Single substitutions in a nanobody designed against acetoacetate decarboxylase

The target is acetoacetate decarboxylase from Actinomycetes.

Target sequence: MAVETGDGAARTHLVLGQEIRMPVRIRTAHAFMASYLVPVAAAQRLIDYSGLRVLGLPGGRAMCTMVFVEYVDGDLGPYHEFGVSFMVRHHTATGGGTLADLRGLLGGSAGVFIHRLPVDGEFTLAAGRGIWGFPKELADFDVTHHGVRRGALRQNGALIAELTVRPGLPTPLRRGAGASFDAYSHIDGVTRCTRWEMAPTGMRARPGGAELVLGDHPWAAELASLGLPRRAVSASTVERLAMVFEDAVVV

Starting nanobody, numbered sequentially along the chain: QVQLQESGGGLVQAGDSLRLSCAASGRIFSDTLLGWFRQAPGKEREFVAASLWSDVAPDSVKGRFTISRNNAKNTVYLQMNSLKPEDTAVYYCVALNLFAFVFFQPFKKFSYWGQGTQVTVSS

Computed backbone of the complex, before any changes:
């Protein structure tokens, strides 16, 4: 059982009888993802329950990102994860509009709201929900993290989504350089903010390069309702991802 | 890592036009968010213009300043018309590759800033 507090110093959470020290460290993970531009209104309707505002890009567009992650070595053990996320304004932001949103992006204040986060492990399900309020649910994974990346997500035998990503060109990211951002989550009427720190190695990116197939499942219908374009605006692959997750703060 | 270098600043008279250029050391794609900020002596840094598929600018410069980009040349421009003494400032170019790093927000560490170029408008 995890305890929620505002004190971020070396804390522990009890998860299924096991103590987990904060911050949680992931030493090795693999990831691939695709980002789509969707109407702001569709994205906002989908995440309105969060109390957050979707970040608006020119032309009334919002960024929706789908990612497959394979956790290989870390404090939560190995597991697979799929994420559906949206760029959002910082929870303290006042005012709006495209001008303010682009200024916020250039200034580094934008965050990411995690709408769906299925996993295939009971421990990480309990940890994610208990420590950070991440909306983890169980699902089944069939994933390849080499060559052309492919992930298929199923629940109770029904396909939810299948994402195929072709690697692009190496990115000019600094080697070993970390990035940090605010990740938002929502469970049971409470929105939380968690600082994520990530250090990718071997990242490649390209315009397009993704194929998405949606199955016959309520989550697939939900994704379809976003008005997803046929072509992803970008796709990325990461050979090795290290991560640090701090305690969450209620917002 | 993208490096940015501004050029084209200088001393001009009120009513003149000036074109700033910003050369990027890395590739600029259609999904690269590009912008200009300025900072006058003793004032806070001020947003001037941004470009991502369409251009935006605050009312204080709208109609007078135009951002443009040539992605093939890895260059962004700021055309400044009808210059006023209050436009006197150091002008900074900024870039963010928005879509290559979406999963790894916030992008504060991935915004790249130039060294700045001085624009002085005399009355």

All structures and changes in binding described here are computed predictions rather than measurements.

The first step changes the binder's Val102, in CDR3, to Glu. The valine rests against Met63 and Thr65 on a target strand. The variant's predicted affinity falls below that of the starting design, which remains the incumbent. Glu102 finds no stable partner, and the binder's Phe99 loses its backbone hydrogen bond to target Ser234. A carboxylate is costly to remove from water, and this largely nonpolar site probably offers little in return.

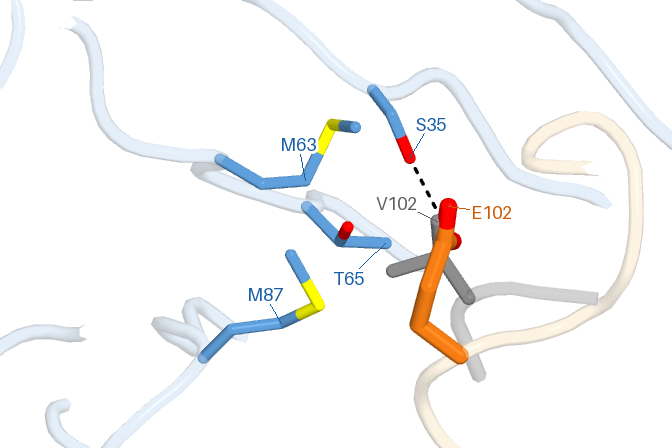
Val102 to Glu near target Ser35, Met63, Thr65 and Met87, with the old side chain gray, the new one orange and target residues blue. In every panel, a dashed line is a polar contact in that particular model; the text follows the consensus of the predictions, so the two can differ.

The next step changes Phe103 to Arg, replacing a CDR3 ring that lies against target Met33, Val67, Trp196 and Met198. The computed effect on binding is negative. The pose shifts, and Arg103 meets target Met203 instead. The hydrophobic strand residues around the original ring likely suit an aromatic group better than a flexible, charged one.

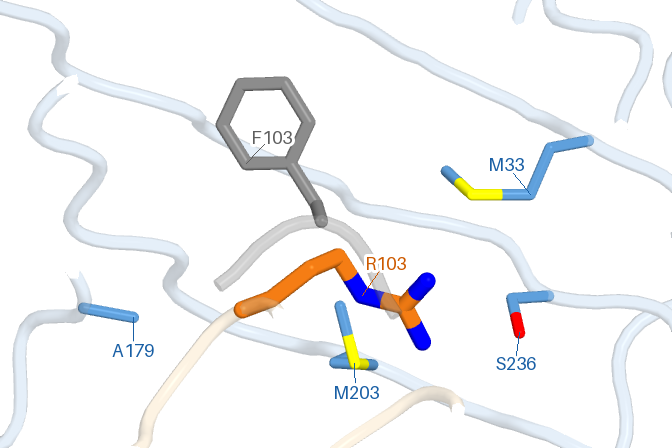
Phe103 to Arg near target Met33, Ala179, Met203 and Ser236, with the old binder superimposed on the new pose.

Asp31 to Asn alters a CDR1 residue that has no consistent contact with the target. If this substitution is made, the variant is expected to match the incumbent as a binder, so it is not kept. Asn31 only grazes target Val233, which suggests that the charge at this peripheral position matters little.

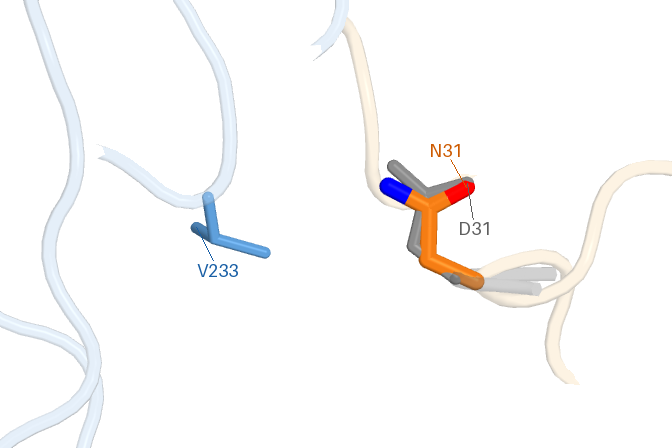
Asp31 to Asn beside target Val233.

Leu52 to Val shortens a CDR2 side chain that sits against Leu57 and Pro58 in a target loop. With this substitution, the binder is predicted to hold the target far less firmly. The variant has no reliable modelled pose, so its contacts cannot be interpreted. One possibility is that valine lacks the reach to cover the loop.

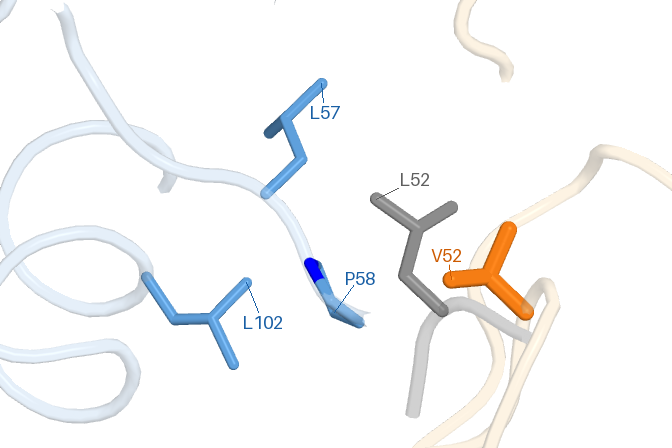
Leu52 to Val with target Leu57, Pro58 and Leu102.

Lys108 to Arg exchanges one positive side chain for another in CDR3, where the lysine contacts target Gly108. Predicted affinity stays about level with the incumbent's, and lysine is retained. Arg108 just brushes the same glycine, and apparently gains nothing there from its larger charged group.

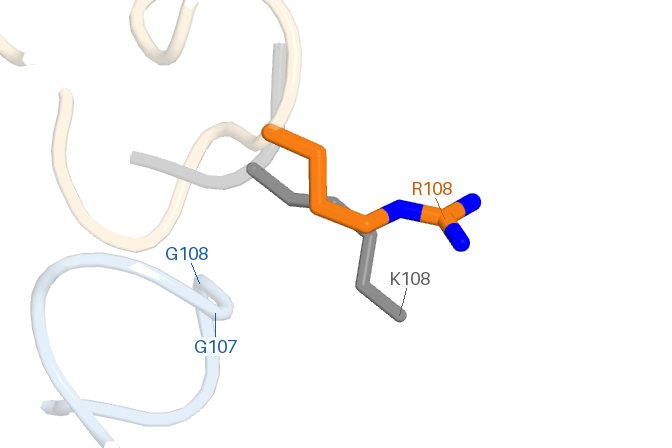
Lys108 to Arg beside target Gly107 and Gly108.

Leu52 to Arg returns to the CDR2 contact with target Leu57 and Pro58. The predicted effect on binding is strongly negative. Again the binder cannot be placed with confidence. Since a shorter nonpolar residue and a longer charged one both fare badly, the position seems to depend on leucine's shape and hydrophobicity together.

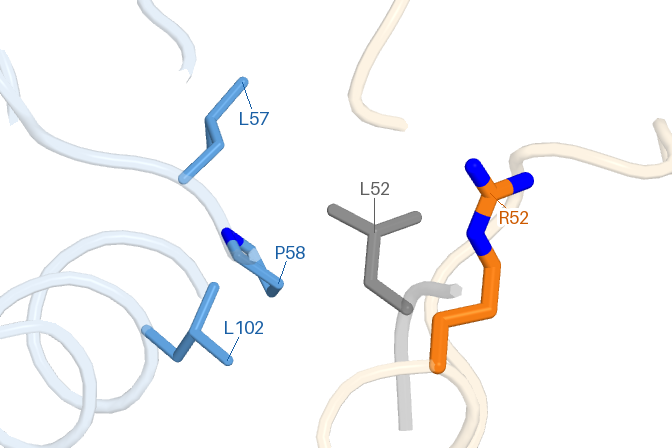
Leu52 to Arg near target Leu57, Pro58 and Leu102, with the variant superimposed on the earlier design's pose.

Val102 to Asn puts a neutral amide in place of the CDR3 valine that touches target Met63 and Thr65. If this substitution is made, the incumbent is expected to be outperformed by a wide margin, and the variant takes its place. The pose shifts, and Asn102 lies against target Met33 and Met203. The binder's Val56, Leu98 and Phe99 gain contacts with target Leu102, Val233 and Pro207, respectively, while its Leu33 and Leu96 give up some packing on the target helix spanning Leu102 to Leu106. Shorter than glutamate and uncharged, asparagine may tolerate burial while letting CDR3 settle differently. The benefit could therefore come from the rearrangement as much as from the amide itself.

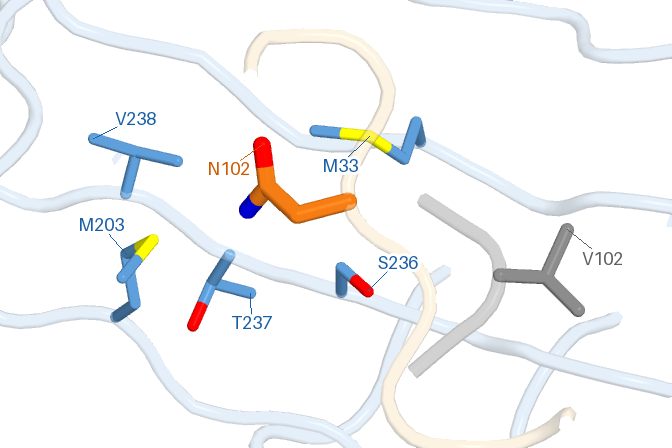
Val102 to Asn near target Met33, Met203, Ser236 and Val238, with the old binder superimposed on the new pose.

With Asn102 in place, Val56 to Tyr enlarges a CDR2 residue that rests on the target's helical Leu99 and Leu102. The modelled binder then holds the target much less firmly. Tyr56 keeps target Leu102 and reaches Pro58 and Thr98, but leaves Leu99. In CDR3, Leu98 and Phe99 lose their contacts with target Val233 and Arg206, and Phe101 loses a backbone hydrogen bond to target Ser234. The bulky ring probably fits only at the expense of CDR3 packing.

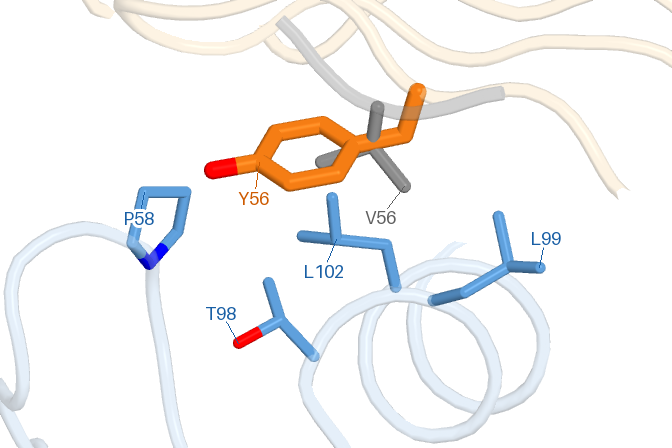
Val56 to Tyr among target Pro58, Thr98, Leu99 and Leu102.

Ala100 to Arg lengthens a CDR3 residue in faint contact with target Thr171, Ala205 and Ser234. The variant's computed affinity is about equal to the incumbent's, and alanine stays. Arg100 forms hydrogen bonds to target Thr171 and the backbone of Pro170, while the backbone bond between binder Lys109 and target Arg174 disappears. The gains and losses may simply cancel.

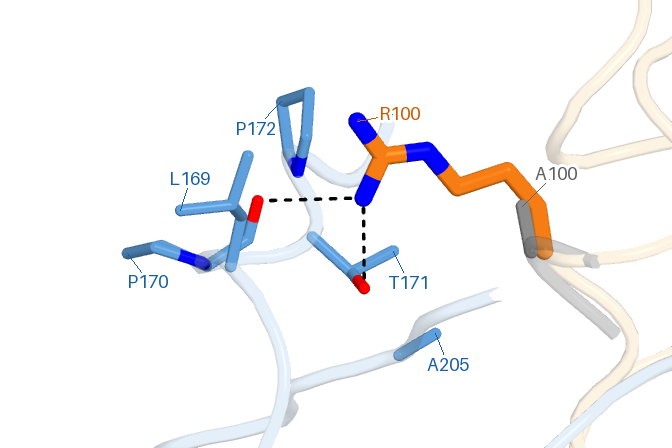
Ala100 to Arg beside target Pro170, Thr171, Pro172 and Ala205.

Phe104 to Val removes a CDR3 ring surrounded by target Ala31, Met33, Val67, Met198, Leu241 and Met243. The modelled effect on binding is strongly negative. Of these partners, Val104 keeps only Met198 and Leu241. Valine preserves the nonpolar character but is probably too small to fill this pocket among the strands.

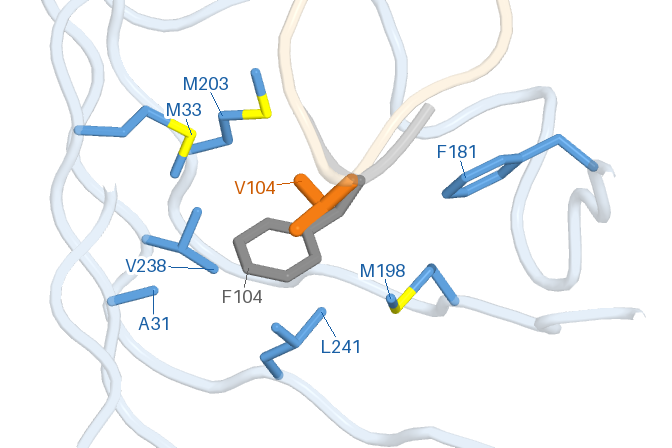
Phe104 to Val among target Ala31, Met33, Met198, Val238 and Leu241.

Ala57 to Tyr adds a ring at a CDR2 position with no persistent target contact. If this substitution is made, the variant is predicted to bind better than the incumbent, and it is carried forward. Tyr57 itself only skims target Leu99. However, the binder's framework Phe47 gains target Leu102 and Arg103, and its Leu33 regains Leu102 as its Val56 loses that contact. The tyrosine may act indirectly, by adjusting how nearby residues meet the helix.

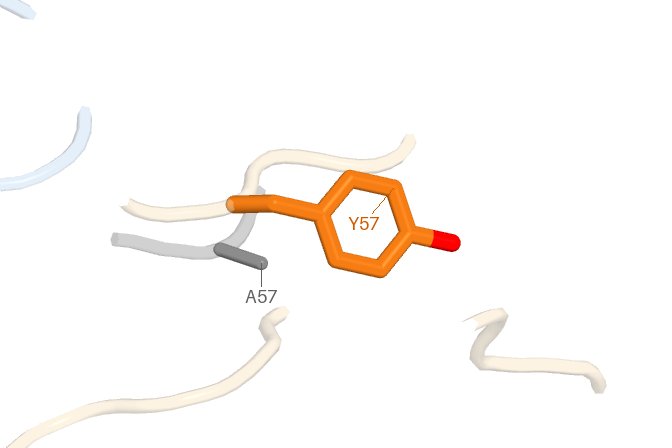
Ala57 to Tyr, with no target residue near enough to be drawn.

In the design carrying Tyr57 and Asn102, Leu33 to Val trims a CDR1 side chain that touches target Leu102 and Leu106. With valine here, the binder is expected to grip the target far more weakly. Val33 reaches only Leu106, and the binder's Phe47 loses both leucines, although new contacts form elsewhere. Leucine's extra length likely helps hold this hydrophobic cluster together.

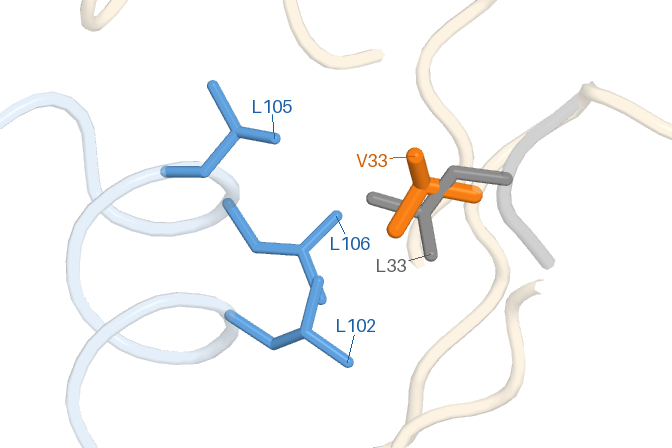
Leu33 to Val beside target Leu102, Leu105 and Leu106.

Phe104 to Val is then tested in this incumbent, where the ring contacts target Ala31, Met33, Val67, Met198, Val238, Leu241 and Met243. Predicted affinity sinks far below the incumbent's. Val104 touches target Met198, Pro200, Met203 and Leu241 but misses the rest of the pocket, and binder Phe101 loses a backbone hydrogen bond to target Ser236. The same result in two backgrounds supports a need for a large side chain here.

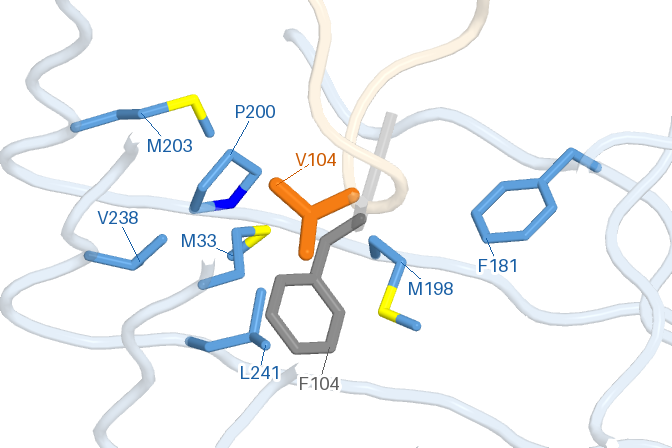
Phe104 to Val among target Met33, Met198, Pro200, Met203 and Leu241.

Phe107 to Ala removes a CDR3 ring that lies against target Met63, Met87 and Leu105. The predicted effect on binding is positive, and the variant becomes the incumbent. Ala107 retains only Leu105. The binder's Phe101 and Leu96 also gain contact with that leucine, although Phe101 loses backbone hydrogen bonds to target Ser234 and Ser236. Removing the ring may give its neighbours room to pack, but the contacts alone do not explain the improvement.

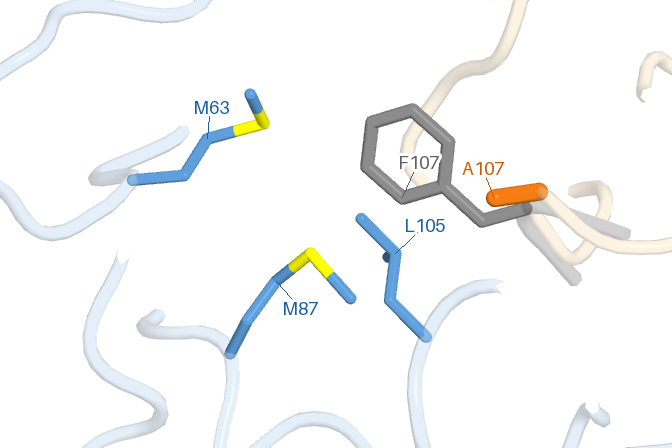
Phe107 to Ala near target Met63, Met87 and Leu105.

The best design overall combines Ala57 to Tyr, Val102 to Asn and Phe107 to Ala. It is predicted to bind far better than the starting nanobody, and its interface is modelled with confidence.

Final sequence: QVQLQESGGGLVQAGDSLRLSCAASGRIFSDTLLGWFRQAPGKEREFVAASLWSDVYPDSVKGRFTISRNNAKNTVYLQMNSLKPEDTAVYYCVALNLFAFNFFQPAKKFSYWGQGTQVTVSS

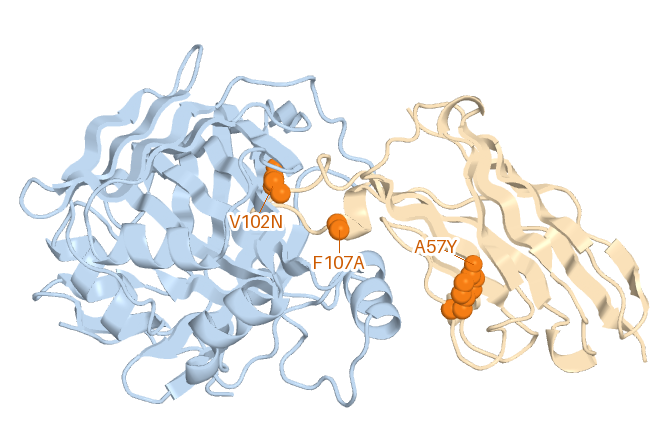
The final complex, with the target pale blue, the binder pale orange and the side chains that differ from the start shown as orange spheres.

Against this target, the predictions favor a mostly hydrophobic interface. On the target's strands, they favor large aromatic residues at binder positions 103 and 104, with a small neutral amide at 102 and alanine rather than a ring at 107. The target helix is covered by the binder's Leu33, Phe37, Phe47, Val56 and Leu96. Here leucine's reach is preferred at 33 and a compact side chain at 56, while tyrosine at 57 appears to help indirectly. At the target's Leu57 and Pro58 loop, leucine is favored at binder position 52.

The predictions argue against glutamate at binder position 102, arginine at 52 or 103, tyrosine at 56, and shortening to valine at 33, 52 or 104. The polar substitutions tried at 31, 100 and 108 bring no predicted gain in binding, even where they add hydrogen bonds.